Researcher: The target is biphenyl 2,3-dioxygenase from Chloroflexota, and this chain may be only one domain of it: MSNERVASASDIPVGEVRVVECGGRSLAVSNVDGELYAIDNRCTHDDGPLGEGKLRNGRVICPRHGAAFDAKTGRVLSLPAVRNVQAFRVTVDGDDVFIDCEAAS
The binder is a nanobody, with both chains numbered sequentially from their first residue, and it starts as: QVQLVESGGGLVQAGDSLRLSCAASGRSFSDYSLGWFRQAPGKERERVASIYVRDGSTDYADSVKGRFTISRDNAKRTLYLQMNTLKPEDTAVYYCAAWEYGGDSYWGQGTQVTVSS
Which part of the target does it cover, and how?

Modeller: It covers a mostly loop-built patch: His45, the Cys62 to Gly66 stretch, and the run from Leu77 to Arg83, with Arg59 and Ile61 on neighbouring strands. In the binder, Tyr52 in CDR2 hydrogen-bonds to target His45 and packs on His45, His65 and Pro80. In CDR3, Trp99 lies on Leu79 and Pro80, Tyr101 reaches the Cys62 to Gly66 stretch, Gly102 pairs backbone to backbone with Gly66, and Ser105 meets Leu79. Framework residues Phe37 and Trp107 pack on Leu79 and Val82. The complexes are model-generated and binding is predicted by scoring their interfaces; nothing here is measured.

Researcher: Take methionine in place of Ala97 together with alanine in place of Gly103, both in CDR3. Might this variant be expected to bind the target more poorly?

Modeller: Ala97 only grazes target Leu79, and Gly103 lightly meets Arg59 and Ser78. Yes, poorer binding is expected, so the starting design remains the current lead. The variant's interface is not modelled confidently enough to read new contacts. Added bulk in a close-fitting loop may be the problem, but the two edits cannot be separated.

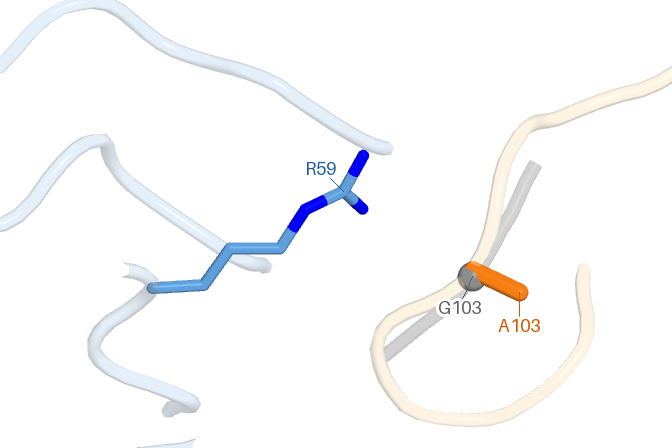
Alanine (orange) in place of binder Gly103 (gray), with target Arg59 in blue. These views use one predicted model apiece and draw its polar contacts as dashes; a bond that most other predictions lack is treated as absent in the text.

Researcher: Next, tryptophan in place of Tyr101 and aspartate in place of Gly102, also in CDR3. How does this variant compare with the current lead in its affinity for the target?

Modeller: The Tyr101 side chain hydrogen-bonds to the backbone of Cys62 and Pro63 and packs on His65 and Gly66; Gly102 holds Gly66 through its backbone. The variant is predicted to match the lead closely, and the lead stays. Trp101 gives up the hydrogen bonds but packs on Pro63, Arg64, His65 and Gly66. Asp102 keeps the backbone pairing, adds a backbone hydrogen bond to Arg59 and packs on Ile61, while binder Glu44 now packs on Arg83. Wider aromatic contact may offset the lost hydrogen bonds.

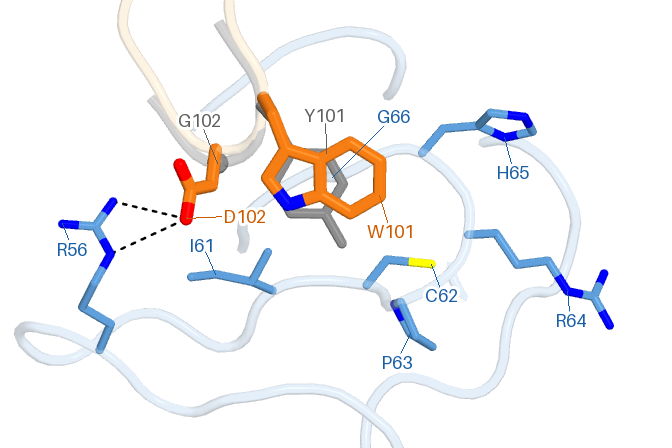
Tryptophan in place of Tyr101 and aspartate in place of Gly102, near target residues Arg56, Ile61, Cys62, Pro63, Arg64, His65 and Gly66.

Researcher: Predict the consequence of arginine in place of Ser105, near the end of CDR3.

Modeller: The Ser105 side chain hydrogen-bonds to the backbone of target Leu79 and packs against that residue. Probably no change in engagement, so the current lead is kept. Arg105 has no reliably modelled position, so the contacts do not show how the larger, charged side chain is accommodated.

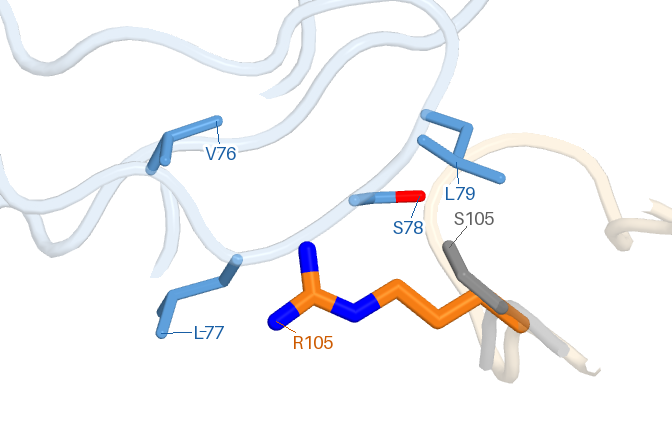
Arginine in place of Ser105, near target residues Val76, Leu77, Ser78 and Leu79.

Researcher: Now leucine in place of Ala97 and tyrosine in place of Ala98, side by side at the start of CDR3. Is this variant a stronger binder?

Modeller: Both alanines make only marginal contact with target Leu79. No, it is predicted to be a weaker binder, and the lead is unchanged. The new interface is too uncertain to interpret residue by residue. Two much larger side chains may crowd this spot, though either one could be responsible.

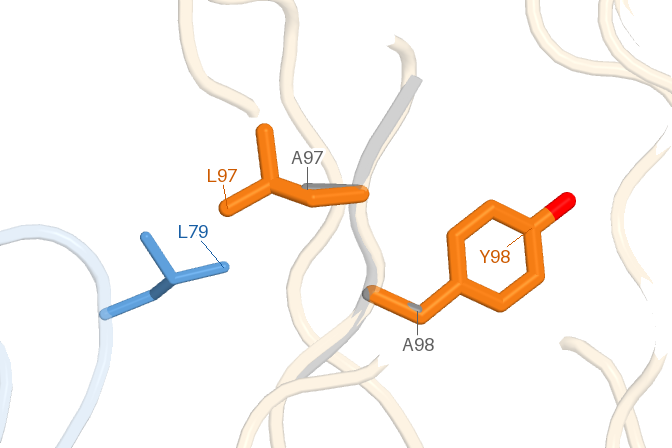
Leucine in place of Ala97 and tyrosine in place of Ala98, laid onto the earlier design's pose near target Leu79.

Researcher: What is the expected binding outcome of phenylalanine in place of Tyr52, in CDR2, with tryptophan in place of Tyr101?

Modeller: Tyr52 hydrogen-bonds to His45 and packs on His45, His65 and Pro80. Tyr101 bonds to the backbone of Cys62 and Pro63 and packs on His65 and Gly66. Probably improved binding: this variant becomes the current lead, carrying both edits forward. Phe52 keeps all the packing without the hydrogen bond, and Trp101 spreads over Pro63, Arg64, His65 and Gly66. Elsewhere, Asp59 gains a hydrogen bond to His45, the Trp99 side chain one to the Leu79 backbone, and the Gly102 backbone one to Arg59. Broader aromatic packing probably helps, but the pair is not resolved into separate effects.

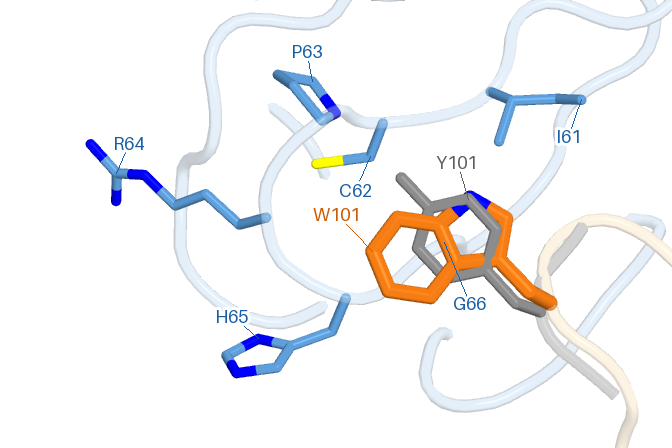
Tryptophan in place of Tyr101, near target residues Ile61, Cys62, Pro63, Arg64, His65 and Gly66.

Researcher: Consider threonine in place of Trp101 and leucine in place of Ser105. Does this strengthen or weaken the complex with the target?

Modeller: Trp101 packs on Pro63, Arg64, His65 and Gly66, while the Ser105 side chain hydrogen-bonds to the Leu79 backbone. It is predicted to weaken the complex greatly, so the lead stands. No confident interface emerges from which to read new contacts. Threonine lacks tryptophan's broad aromatic surface and leucine cannot hydrogen-bond through its side chain; either loss could matter.

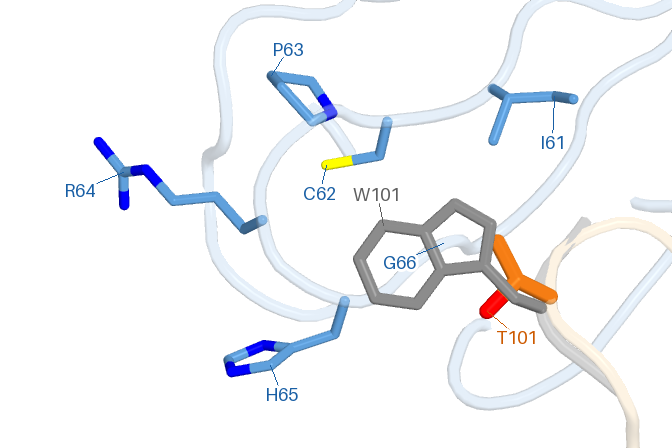
Threonine in place of Trp101, near target residues Ile61, Cys62, Pro63, Arg64, His65 and Gly66.

Researcher: With proline in place of Gly102 as the only edit, might the variant be expected to bind more poorly?

Modeller: Gly102 works through its backbone, with one hydrogen bond to Arg59 and backbone pairing with Gly66. Yes, poorer binding is expected, and proline is not carried forward. The new contacts are not confidently modelled. Proline's ring restricts the backbone, which plausibly disturbs a position that relies on backbone hydrogen bonds.

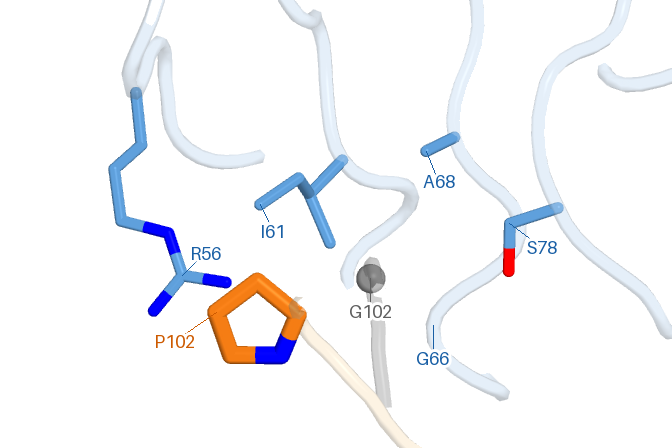
Proline in place of Gly102, laid onto the earlier design's pose near target residues Arg56, Ile61, Gly66, Ala68 and Ser78.

Researcher: And glutamate in place of Asp59, at the end of CDR2, again a single edit: how does its affinity compare with that of the current lead?

Modeller: Asp59 hydrogen-bonds to target His45. The variant is predicted to outperform the lead and replaces it. Glu59 keeps that hydrogen bond, yet it also brings its negative charge near target Asp46, and Trp99 loses its hydrogen bond to the Leu79 backbone. The contacts therefore do not explain the gain.

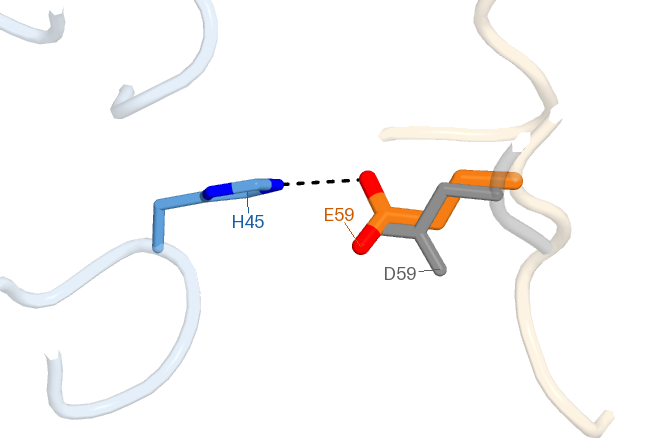
Glutamate in place of Asp59, near target His45.

Researcher: Predict the consequence of tyrosine in place of Phe52 with asparagine in place of Asp104, in CDR3.

Modeller: Phe52 packs on His45, His65 and Pro80; Asp104 has no steady contact with the target. Probably weaker engagement, so the lead keeps Phe52 and Asp104. Tyr52 regains a hydrogen bond to His45 but no longer packs on it, while holding His65 and Pro80. Asn104 still has no steady contact. The polar hydroxyl may suit this packed spot less well than a plain ring, though removing the charge at 104 could also contribute.

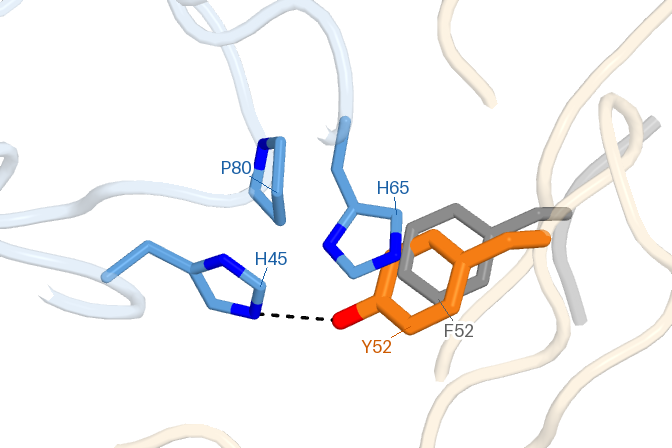
Tyrosine in place of Phe52, near target residues His45, His65 and Pro80.

Researcher: Try valine in place of Ala97 and asparagine in place of Ser105. Is this variant a stronger binder?

Modeller: Ala97 scarcely meets Leu79; the Ser105 side chain packs on Leu79 and hydrogen-bonds to its backbone. Yes, stronger binding is predicted, and both edits enter the current lead. Val97 now packs on Leu79. Asn105 keeps the hydrogen bond and packs on Ser78 as well as Leu79. Trp99 recovers its hydrogen bond to the Leu79 backbone, and Glu59 no longer sits close to Asp46. Fuller contact around Leu79 is a likely reason, without showing which edit matters more.

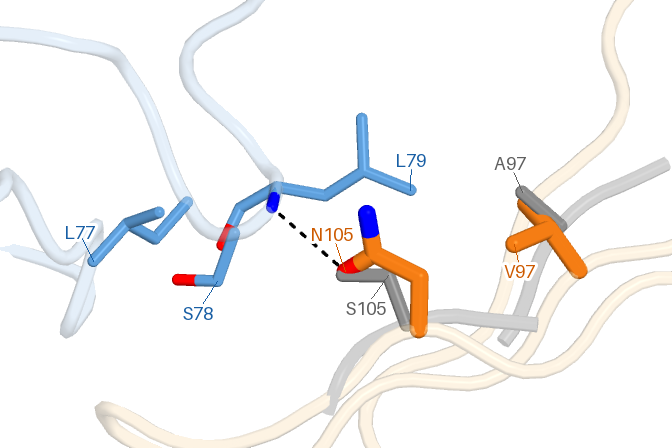
Asparagine in place of Ser105 and valine in place of Ala97, near target residues Leu77, Ser78 and Leu79.

Researcher: What is the expected binding outcome of threonine in place of Ser28, in CDR1, with proline in place of Ser50, in CDR2?

Modeller: Neither serine has a steady contact with the target. Probably unchanged binding, and the lead retains both serines. The new residues make no steady contact either. Elsewhere, the Gly103 backbone gains a hydrogen bond to Ser78 and the Asn105 side chain one to the Leu77 backbone, while Glu59 stops packing on His45 and Asp104 loses a salt bridge with Arg59. These gains and losses may roughly cancel.

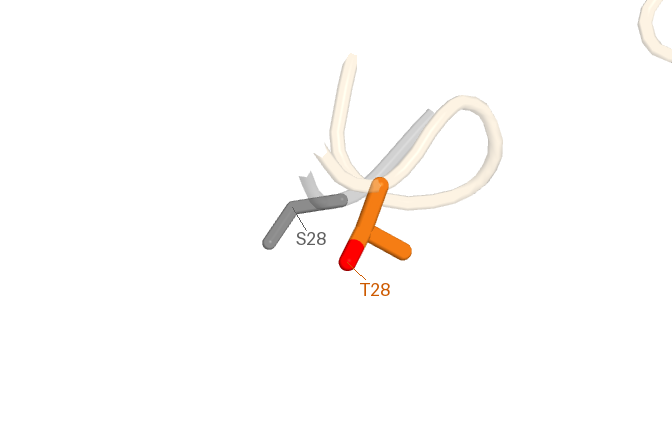
Threonine in place of Ser28, with no target residue close enough to be drawn.

Researcher: Tyrosine in place of Phe52 and tyrosine in place of Trp101 would restore the starting residues at both positions. Does that strengthen or weaken the complex?

Modeller: Phe52 packs on His45, His65 and Pro80, and Trp101 on Pro63, Arg64, His65 and Gly66. It is predicted to weaken the complex severely, so the lead stays. Tyr52 hydrogen-bonds to His45 and packs on His65 and Pro80. Tyr101 hydrogen-bonds to the backbone of Cys62 and Pro63 and packs on Ile61, His65 and Gly66. The added hydrogen bonds apparently do not repay the lost aromatic packing, with the share of each position unknown.

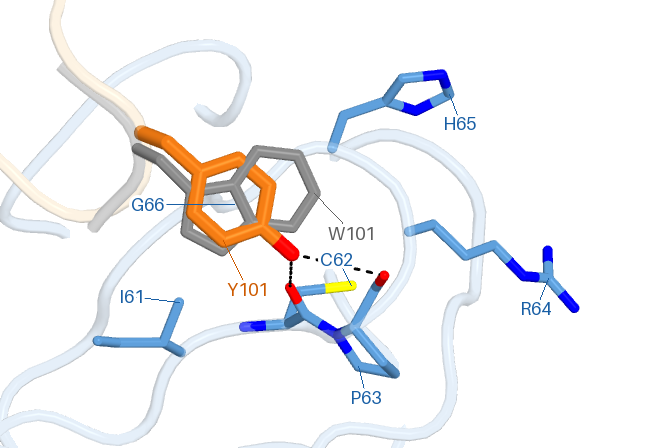
Tyrosine in place of Trp101, near target residues Ile61, Cys62, Pro63, Arg64, His65 and Gly66.

Researcher: Might alanine in place of Gly102 with asparagine in place of Gly103 be expected to bind more poorly?

Modeller: The Gly102 backbone bonds to Arg59 and pairs with Gly66, and the Gly103 backbone also bonds to Arg59. Yes, much poorer binding is expected, and both glycines remain in the lead. New contacts cannot be read confidently. Losing glycine's small size and flexibility may upset the loop, but the earlier aspartate at 102 was predicted to be tolerated beside Trp101, so the blame cannot be assigned.

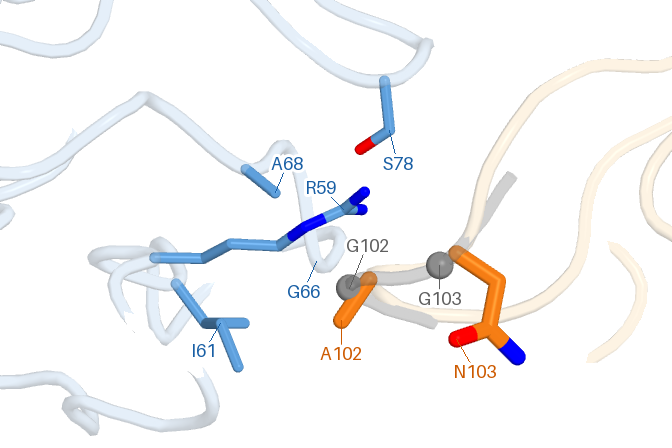
Alanine in place of Gly102 and asparagine in place of Gly103, near target residues Arg59, Ile61, Gly66, Ala68 and Ser78.

Researcher: How does a variant with leucine in place of Glu59 and asparagine in place of Trp99 compare with the current lead in affinity?

Modeller: Glu59 hydrogen-bonds to and packs on His45. Trp99 packs on Leu79 and Pro80, and its side chain hydrogen-bonds to the Leu79 backbone. The variant is predicted to fall far short of the lead, which is retained. Its interface is not confidently modelled. Leucine removes the charge and hydrogen-bonding ability at 59, and asparagine removes the aromatic surface at 99; the two losses are not separated.

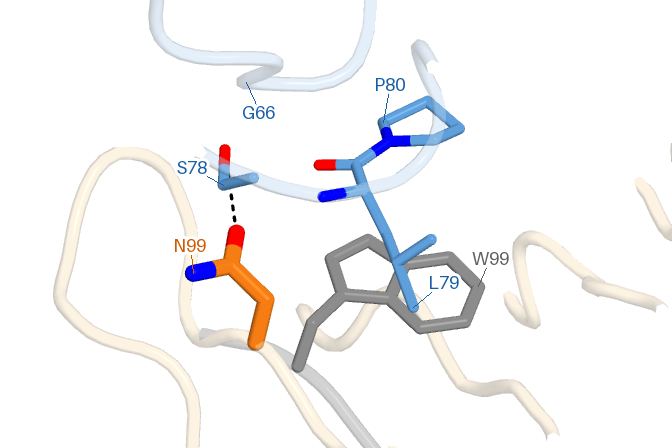
Asparagine in place of Trp99, near target residues Gly66, Ser78, Leu79 and Pro80.

Researcher: Predict the consequence of tyrosine in place of Trp99 and arginine in place of Trp101.

Modeller: Trp99 packs on Leu79 and Pro80 and bonds to the Leu79 backbone; Trp101 covers Pro63, Arg64, His65 and Gly66. Probably much weaker engagement, so both tryptophans stay in the lead. Tyr99 keeps the packing but not the hydrogen bond. Arg101 hydrogen-bonds to the backbone of Cys62, Pro63 and Arg64 but packs only on Gly66, and Phe52 no longer packs on His45. Lost aromatic contact at 101 is a plausible cause, though the change at 99 may add to it.

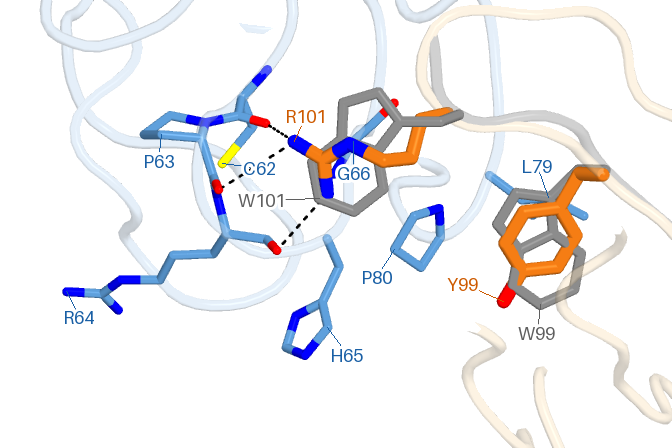
Arginine in place of Trp101 and tyrosine in place of Trp99, near target residues Cys62, Pro63, Arg64, His65, Gly66, Leu79 and Pro80.

Researcher: Now proline in place of Ser50 with alanine in place of Val97. Is this variant a stronger binder?

Modeller: Ser50 has no steady target contact, and Val97 packs on Leu79. Yes, it is predicted to be stronger, and it becomes the current lead. Pro50 still touches nothing steadily, and Ala97 is back to a marginal contact with Leu79. The gains lie elsewhere: Glu44 packs on Arg83 and forms a salt bridge with it, and the Arg45 backbone hydrogen-bonds to Arg83, while Glu59 stops packing on His45. Opposite charges at Glu44 and Arg83 may help, but the contacts do not show how the edits bring this about.

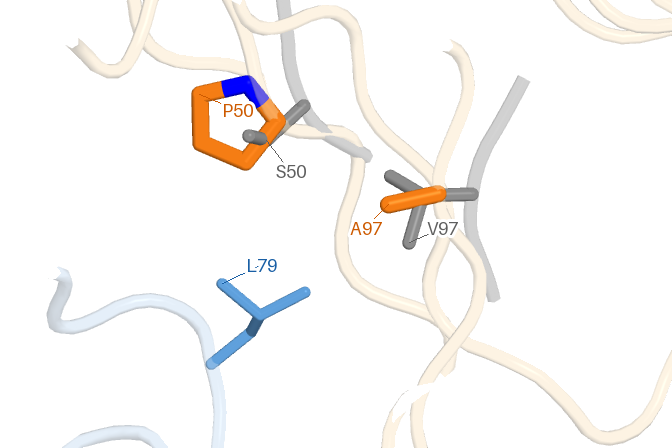
Alanine in place of Val97 and proline in place of Ser50, near target Leu79.

Researcher: Which design is best overall, and what does this target want from a binder?

Modeller: The last variant is the best overall, predicted to bind far better than the start. It differs by Pro50, Phe52, Glu59, Trp101 and Asn105, and its sequence is: QVQLVESGGGLVQAGDSLRLSCAASGRSFSDYSLGWFRQAPGKERERVAPIFVRDGSTEYADSVKGRFTISRDNAKRTLYLQMNTLKPEDTAVYYCAAWEWGGDNYWGQGTQVTVSS

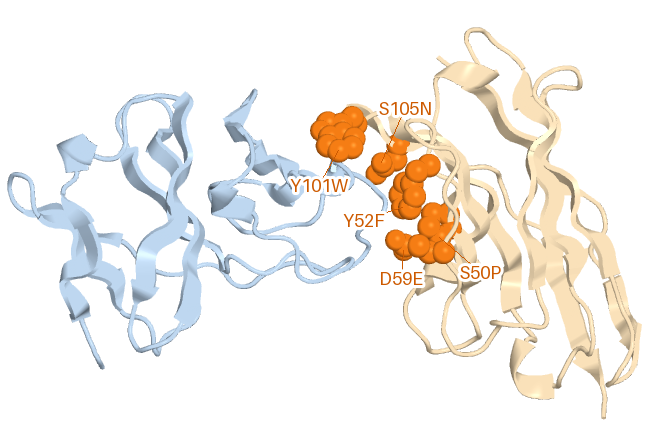
The whole final complex, with the target in pale blue, the binder in pale orange and the side chains that differ from the start as orange spheres.

Researcher: Which positions carry the interface, and what should be avoided?

Modeller: The predictions favor broad aromatic side chains on the binder. Trp101 covers Pro63 to Gly66, and threonine, tyrosine or arginine there all came in variants predicted to be far weaker, though always beside a second edit. Trp99 serves Leu79 and Pro80, with similar doubt about its replacements. Phe52 seems preferable to tyrosine against His65 and Pro80, again only from paired edits.

Position 59 favors an acid that hydrogen-bonds to His45; glutamate over aspartate is a clean single-edit comparison. Position 105 appears to want a modest polar side chain, such as asparagine, that reaches the backbone of Leu77 and Leu79. Glycine is the safer choice at 102 and 103, where backbone hydrogen bonds reach Arg59, Gly66 and Ser78. Proline at 102 is the one clearly isolated thing to avoid there.

Position 97 is best kept small: alanine and valine both appear in improved leads, whereas the variants with methionine or leucine were predicted to be weaker. In the framework, Glu44 and Arg45 engage Arg83, the Arg47 side chain bonds to the backbone of His45 and Pro80, and Phe37 and Trp107 pack on Leu79. None of these five was varied, so their importance is inferred from contacts alone.